# Shaping an antibody interface on a Roadblock/LC7 protein

The target is a bacterial Roadblock/LC7 domain-containing protein: MDANALIDRLFALSSQIRYVAVRAADGVTMRERAGIADASASESDRYEELLVNPTLLTLVRQRGDIDCGGMRYVLIRYGRFFQFVRPLRDGHVSVAIEADADVLALAGDLDALLDAPL

The starting binder is an antibody Fv, with heavy and light variable domains: VH: QVQLQQSGPRLVRPSQTLSLTCAISGDSIDTELIFWSWIRQSPSRGLEWLGRTFHIPKWIDDYAVSVKSRITVNPDTSRNQFTLQLNSVTPEDTALYYCARMSMEDLSVSVYFDYWGQGTLVTVSS VL: QSALTQPASVSGSPGQSITISCTGTSSDVLLINFVSWYQQHPDKAPKVLLYEVSKRPSGVSSRFSGSKSGNTASLTISGLQAEDQADYHCSSGLVFQDVVFGGGTKLTVL

Predicted starting complex, target first:
Amino acid sequence: MDANALIDRLFALSSQIRYVAVRAADGVTMRERAGIADASASESDRYEELLVNPTLLTLVRQRGDIDCGGMRYVLIRYGRFFQFVRPLRDGHVSVAIEADADVLALAGDLDALLDAPL
Amino acid sequence: QVQLQQSGPRLVRPSQTLSLTCAISGDSIDTELIFWSWIRQSPSRGLEWLGRTFHIPKWIDDYAVSVKSRITVNPDTSRNQFTLQLNSVTPEDTALYYCARMSMEDLSVSVYFDYWGQGTLVTVSS
Amino acid sequence: QSALTQPASVSGSPGQSITISCTGTSSDVLLINFVSWYQQHPDKAPKVLLYEVSKRPSGVSSRFSGSKSGNTASLTISGLQAEDQADYHCSSGLVFQDVVFGGGTKLTVL
Repeated sequence: MDANALIDRLFALSSQIRYVAVRAADGVTMRERAGIADASASESDRYEELLVNPTLLTLVRQRGDIDCGGMRYVLIRYGRFFQFVRPLRDGHVSVAIEADADVLALAGDLDALLDAPL
Repeated sequence: QVQLQQSGPRLVRPSQTLSLTCAISGDSIDTELIFWSWIRQSPSRGLEWLGRTFHIPKWIDDYAVSVKSRITVNPDTSRNQFTLQLNSVTPEDTALYYCARMSMEDLSVSVYFDYWGQGTLVTVSS
Repeated sequence: QSALTQPASVSGSPGQSITISCTGTSSDVLLINFVSWYQQHPDKAPKVLLYEVSKRPSGVSSRFSGSKSGNTASLTISGLQAEDQADYHCSSGLVFQDVVFGGGTKLTVL
């Protein structure tokens, strides 16, 4: 899987995507849209992708497997933006989305793109 | 090879502060996904995790609820070592103290202790 | 007051297989998914055998295997050898949770 090619495809879905990260077996690739306002620090983005998001996905998947039909993705409302987090076969994708976006519609488009062969 | 070498006093009086040092060789204290921990062992409580410190993106400390009000774990990057301070000790704090490296590999969120110090028996008595 | 319960002792003869259990309480149902196992010889620090129930770090003999069923994780030692006589500890915890240890199991090789 080419992480930069996937990131290009994810950004192309909407101009309201602020940031994309792809975590795979060979590491994490993170990219922000050029000129983004209120960008987070790269160190906090690493904490998010290495510790927070994997932990969140693990717990939610385990809960979902009990009797909720598993997990598709997690959508988080932070103070300044939404964060879409979704597992891959070997890792995850994380997408920050502007707070004024139609986030449910965009989450559906993101999920469908990520269901296709990568 | 990663090695953890402990040092510190073996006798501490009640109400004083227990202080131990763990020096690291073969690894860097600020390595990502590595959590530097203190664990103690006694006949009455067995193994007991006390706390950890780790760097990502800044130093974060995480302490066991049972000792949270009395414990500090401090990294020292210039000496590649970390310390345990346990305040207001009582005889119940008498134990064999270990430092340990806790690893989280790949995308797994489970953690385990892959390298341990040699252990320091600390006795708390008058 | 351990959240993980182990038998106090088990015994076996050379060449046999033995199993050591580690059982979570009802409030710790998901903790079993994150169990690690440690071997500790007298006067030595513990040494990791398994993590995440059944994963084996590099350098650990394939005679050590792990499994889970319901609220119980199990360590199995096949082809028991005299040097397997030691204390065995299970533990569990996530990065953002306290690490808990079982009470330990003394294995005697007869």

Binder residues carry the prefix H: for the heavy chain or L: for the light chain, and target residues have no prefix. Numbering runs sequentially along each chain. Every structure here is predicted, and every change in binding is a computational estimate rather than a measurement.

The site is mostly helical. Tyr47, Leu50, Leu51 and Val52 form a hydrophobic patch, with Arg46 at its edge. The surface continues through Pro54, Thr55, Thr58 and Leu59 to Gln62, while Arg23 lies on a nearby strand. Each round makes one edit to the best design so far.

## CDR-H3, between strand and helix

Round 1 makes H:L107N, and the binder is predicted to be a comparable hit to the starting design. H:Leu107 rests against Arg23, but the polar asparagine cannot be placed reliably. The tie suggests that this leucine contact contributes little, and the starting design stays in place.

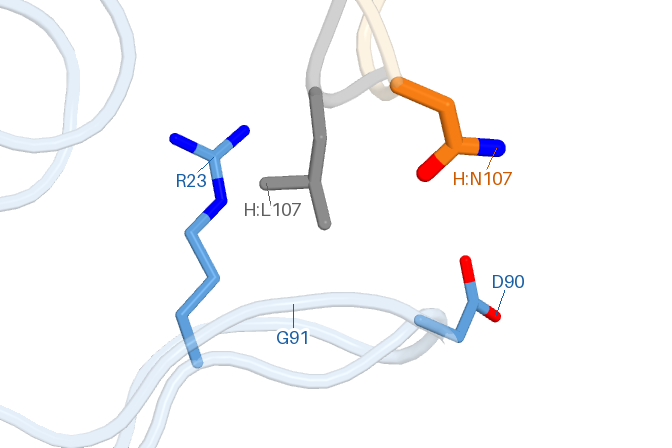
H:L107N near Arg23, Asp90 and Gly91, with the old side chain in gray, the new one in orange and target residues in blue. In every panel, a dashed line is a polar contact in that particular model; the text counts only contacts that most of the models share.

In round 2, what H:D106Y does to predicted binding is improve it. The aspartate only grazes Arg23. The tyrosine residue makes a backbone hydrogen bond to Arg23, hydrogen bonds to the backbone of Ala24, Gly27 and Val28, and lies against Ala25 and Gly27. Small target residues leave their backbone accessible, which probably suits a flat ring tipped with a hydroxyl. The edit is carried forward.

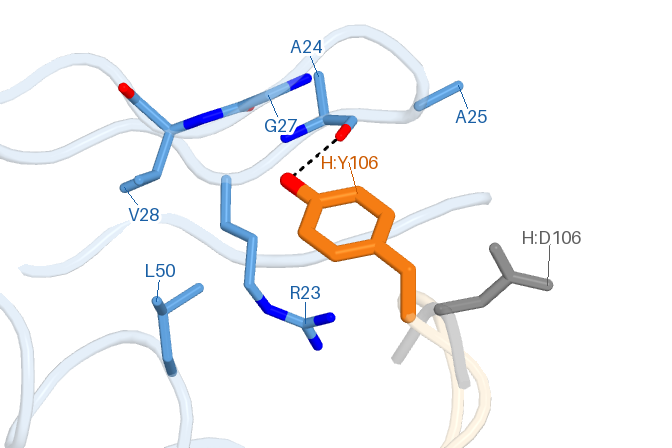
H:D106Y with Arg23, Ala24, Ala25, Gly27, Val28 and Leu50.

Introducing H:V109K in round 3 is expected to lower binding sharply. H:Val109 sits against Pro54 and Thr58, and the lysine variant yields no dependable structure. A likely explanation is that a long, charged side chain fits poorly where a compact, nonpolar one meets the helix. Valine stays.

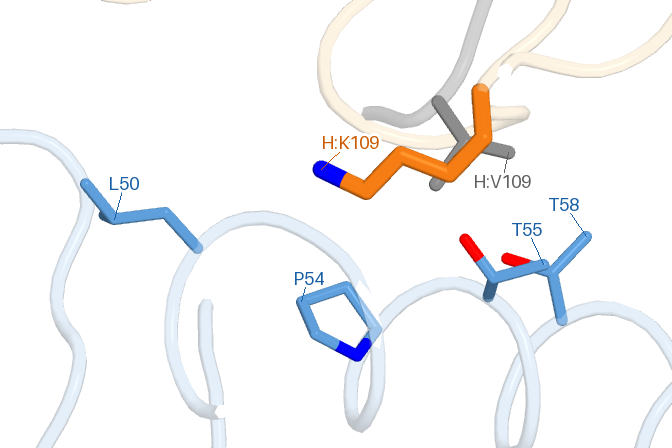
H:V109K beside Leu50, Pro54, Thr55 and Thr58.

## Around Leu51 and Arg46

Introduce H:F54W in round 4, and what you get is a decline in predicted binding. H:Phe54, in CDR-H2, presses against Leu51. Where the tryptophan would sit is uncertain, though its larger double ring may crowd this part of the interface. Phenylalanine is retained.

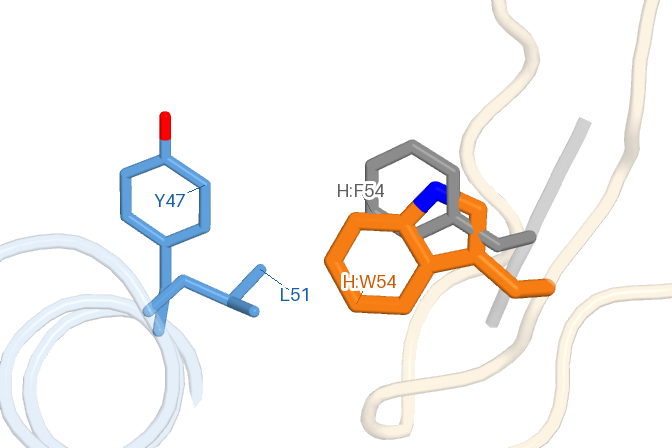
H:F54W with Tyr47 and Leu51.

In round 5, the H:M104I change in CDR-H3 seems to hurt modelled binding. Methionine packs against Leu51, whereas isoleucine scarcely reaches it. The neighbours also shift. H:Glu32 gains contact with Leu50, H:Leu33 settles against Leu51, and H:Tyr106 gains a hydrogen bond to the Ala25 backbone. However, H:Tyr106 loses both its hydrogen bond and its packing at Gly27, and H:Leu107 leaves Ala25. The flexible, unbranched methionine probably reaches the patch with less disturbance to the loop, and it stays.

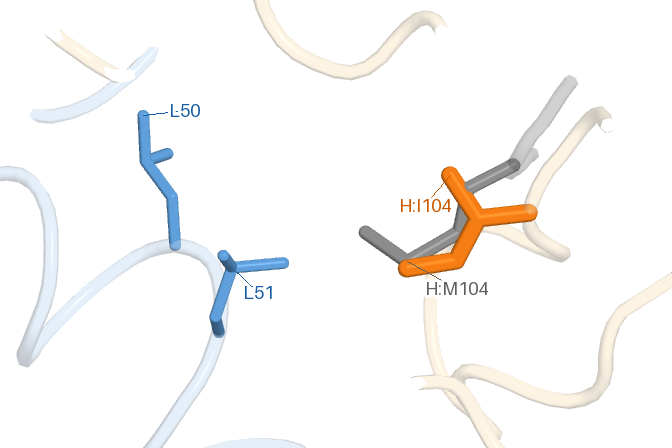
H:M104I next to Leu50 and Leu51.

In round 6, the binder bearing L:F96W is predicted to stick to the target worse than the best design so far. L:Phe96, in CDR-L3, contacts Tyr47, Leu51, Val52 and Thr55. Tryptophan keeps the others but loses Val52, suggesting that the bulkier ring cannot settle as well into the patch. The edit is dropped.

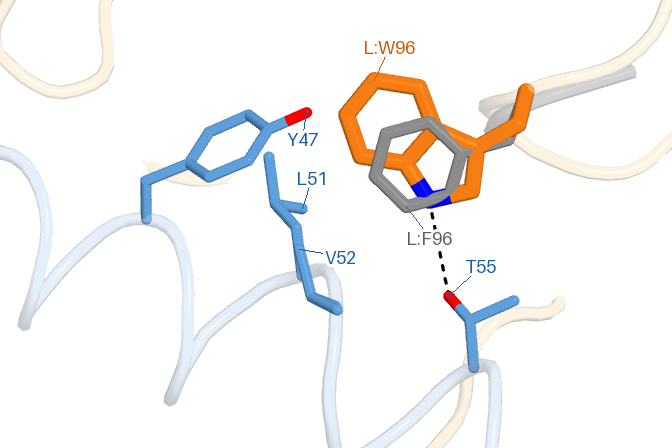
L:F96W among Tyr47, Leu51, Val52 and Thr55.

Round 7 makes H:E32D in CDR-H1, giving a weaker predicted hit. Both glutamate and aspartate form a salt bridge with Arg46, so the contacts alone do not explain the decline. Glutamate's extra methylene may let the charges meet with less strain. It is kept.

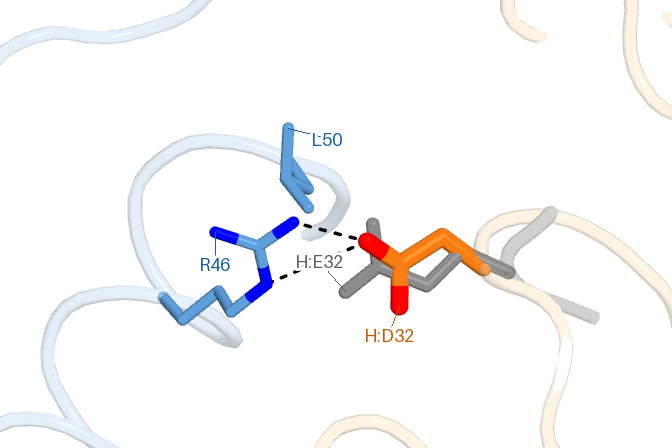
H:E32D with Arg46 and Leu50.

## The strand and loop near Arg23

In round 8, the effect of H:Y106I on computed binding is to reduce it. Tyrosine's hydrogen bonds and packing give way to faint contact with Arg23 and Ala25, and H:Leu107 also loses Ala25. Isoleucine has neither a ring nor a hydroxyl, so hydrophobicity alone appears insufficient here. Tyrosine remains.

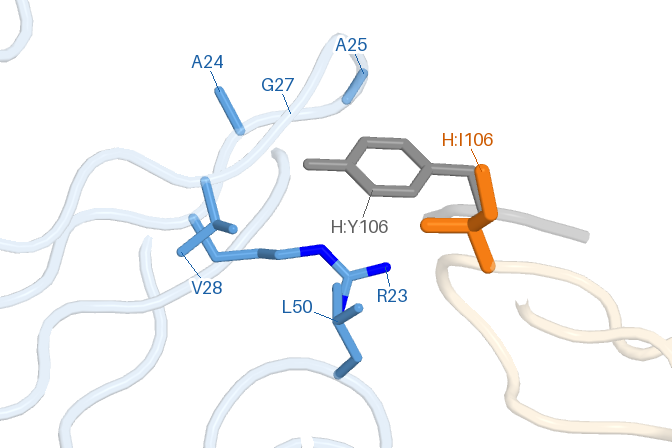
H:Y106I facing Arg23, Ala24, Ala25, Gly27 and Val28.

## The helical face and the loops around it

Introducing H:F54L in round 9 is predicted to lower binding greatly. Phenylalanine contacts Leu51, while the leucine variant has no trustworthy placement. Since both the larger tryptophan and the smaller leucine fare worse, this position seems to need phenylalanine's particular size and flat shape. The edit is discarded.

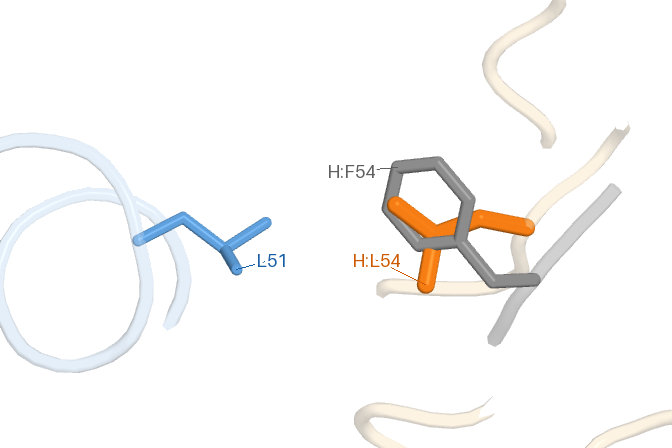
H:F54L beside Leu51.

Introduce L:L94V in round 10, and modelled binding declines. L:Leu94 extends from CDR-L3 to Leu59. The valine's contacts are unresolved, but it is shorter and branches closer to the backbone, so it may fail to span the gap. Leucine is kept.

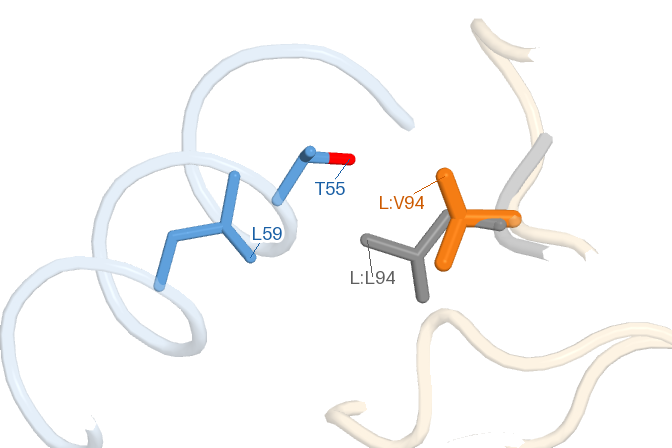
L:L94V with Thr55 and Leu59.

In round 11, the H:Y112P change seems to hurt predicted binding badly. H:Tyr112 has no persistent contact with the target, and the proline variant cannot be modelled with confidence, so contacts offer no explanation. Proline restricts the backbone and removes an amide hydrogen. That, or the loss of the ring, could disturb the shape of CDR-H3. The tyrosine stays.

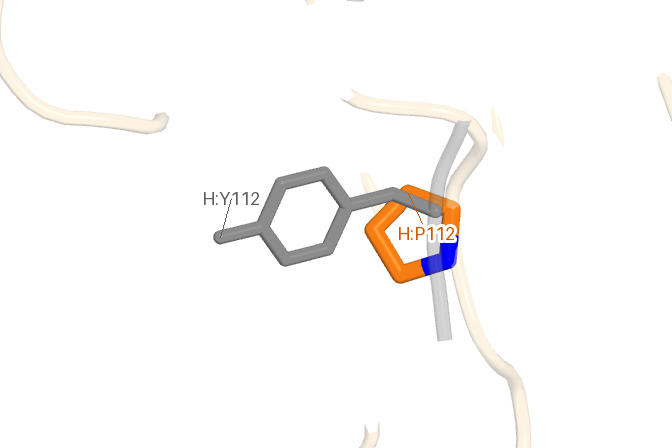
H:Y112P, with no target residue close enough to be drawn.

In round 12, the binder bearing H:I56E is expected to stick far worse than the best design so far. H:Ile56, in CDR-H2, lies against Leu50 and Leu51. No reliable arrangement emerges for glutamate, but burying a carboxylate against leucines would strip away its water without supplying a partner, a plausible cause of the loss. Isoleucine is retained.

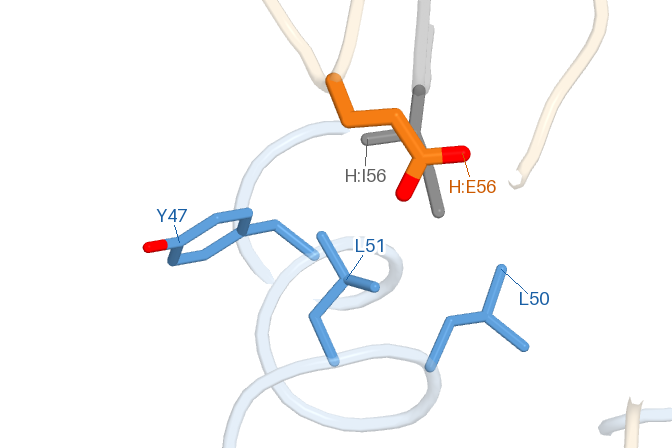
H:I56E near Tyr47, Leu50 and Leu51.

Round 13 makes H:L33V in CDR-H1, and the result is a weaker computed hit. The leucine only brushes Leu51, and the valine's position is uncertain. So light a contact hardly accounts for the decline, and leucine may instead help support the surrounding loops. The edit is not kept.

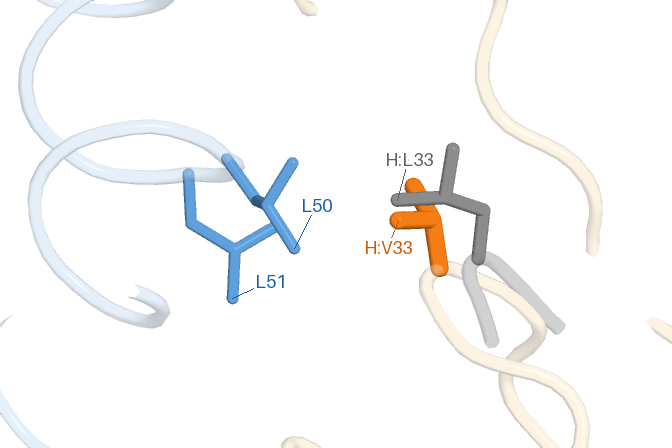
H:L33V with Leu50 and Leu51.

## The backbone from Arg23 to Val28

In round 14, what H:Y106P does to predicted binding is reduce it. Proline preserves the backbone hydrogen bond to Arg23 but loses tyrosine's contacts with Ala24, Ala25, Gly27 and Val28. Aspartate, isoleucine and proline all fall short of tyrosine, which suggests that its advantage lies in combining packing with hydrogen bonding. Tyrosine again stays.

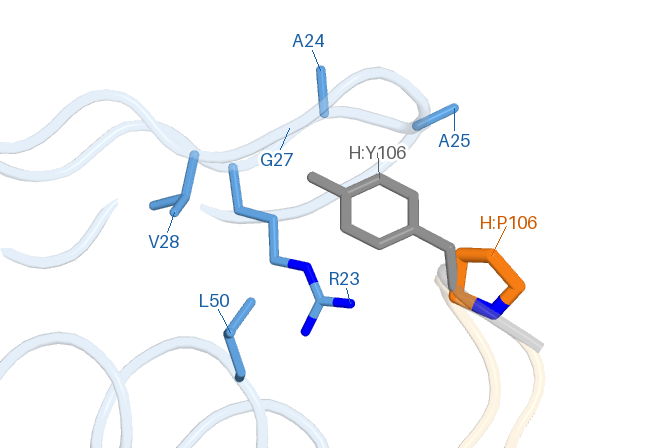
H:Y106P alongside Arg23, Ala24, Ala25, Gly27 and Val28.

## CDR-L3 and the surface from Tyr47 to Leu59

Introducing L:F96L in round 15 is predicted to raise binding. Leucine keeps phenylalanine's contacts with Tyr47, Leu51 and Val52. It gives up Thr55, which L:Leu94 now touches. At this position leucine ranks above phenylalanine and phenylalanine above tryptophan, so a smaller hydrophobic side chain probably lets the loop seat better. The same substitution is very costly at H:Phe54, a reminder that its effect depends on the surroundings. The edit is carried forward.

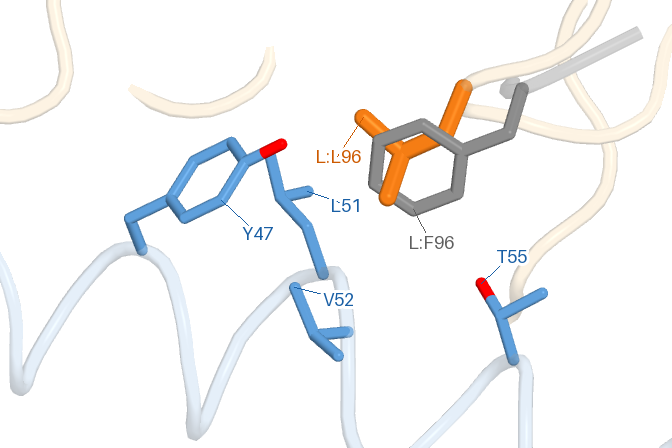
L:F96L among Tyr47, Leu51, Val52 and Thr55.

Introduce L:Q97F in round 16, and what you get is an improvement in predicted binding. The glutamine makes no lasting contact with the target, whereas phenylalanine rests on Leu59. Elsewhere, H:Leu107 gains contact with Arg23. The ring probably helps by covering more of Leu59 and extending the hydrophobic interface. This edit is also kept.

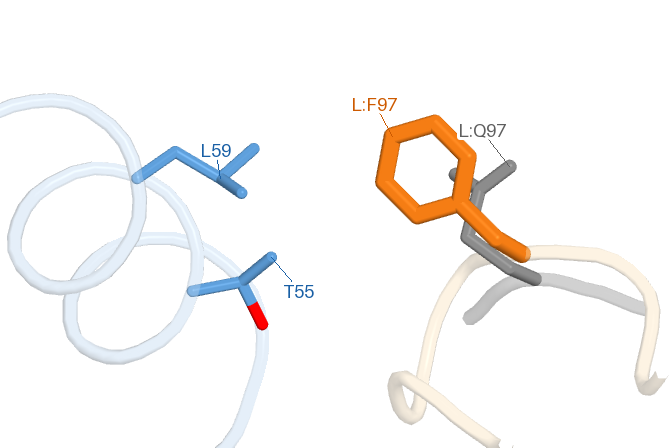
L:Q97F with Thr55 and Leu59.

## The whole interface

The best design overall combines H:D106Y, L:F96L and L:Q97F: VH: QVQLQQSGPRLVRPSQTLSLTCAISGDSIDTELIFWSWIRQSPSRGLEWLGRTFHIPKWIDDYAVSVKSRITVNPDTSRNQFTLQLNSVTPEDTALYYCARMSMEYLSVSVYFDYWGQGTLVTVSS VL: QSALTQPASVSGSPGQSITISCTGTSSDVLLINFVSWYQQHPDKAPKVLLYEVSKRPSGVSSRFSGSKSGNTASLTISGLQAEDQADYHCSSGLVLFDVVFGGGTKLTVL

It is predicted to bind far better than the starting design, although confidence in its modelled interface is only moderate.

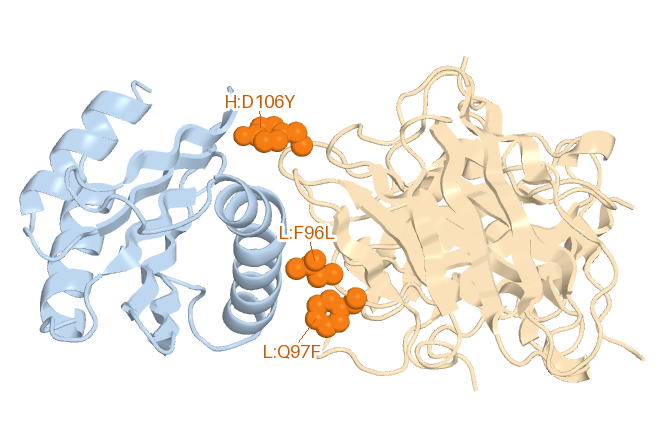
The final complex, with the target in pale blue, the binder in pale orange and the side chains that differ from the start as orange spheres.

The predictions favor a closely fitted hydrophobic cluster around Leu51, with phenylalanine at H:54, isoleucine at H:56, methionine at H:104 and leucine at L:96. Farther along the helical face, they favor a compact valine at H:109 against Pro54 and Thr58, and leucine at L:94 with phenylalanine at L:97 over Leu59. At the edges, they prefer glutamate at H:32 to pair with Arg46, and tyrosine at H:106 to pack and hydrogen bond along the backbone near Ala24 and Gly27. H:107 appears more tolerant, on the evidence of one substitution.

The changes to avoid are charges at the nonpolar contacts H:56 and H:109, tryptophan at H:54 or L:96, and side chains with less reach at H:32, H:54, H:104, H:106 or L:94. The predictions also favor keeping H:Leu33 over valine and H:Tyr112 over proline, even though these residues have little or no contact with the target.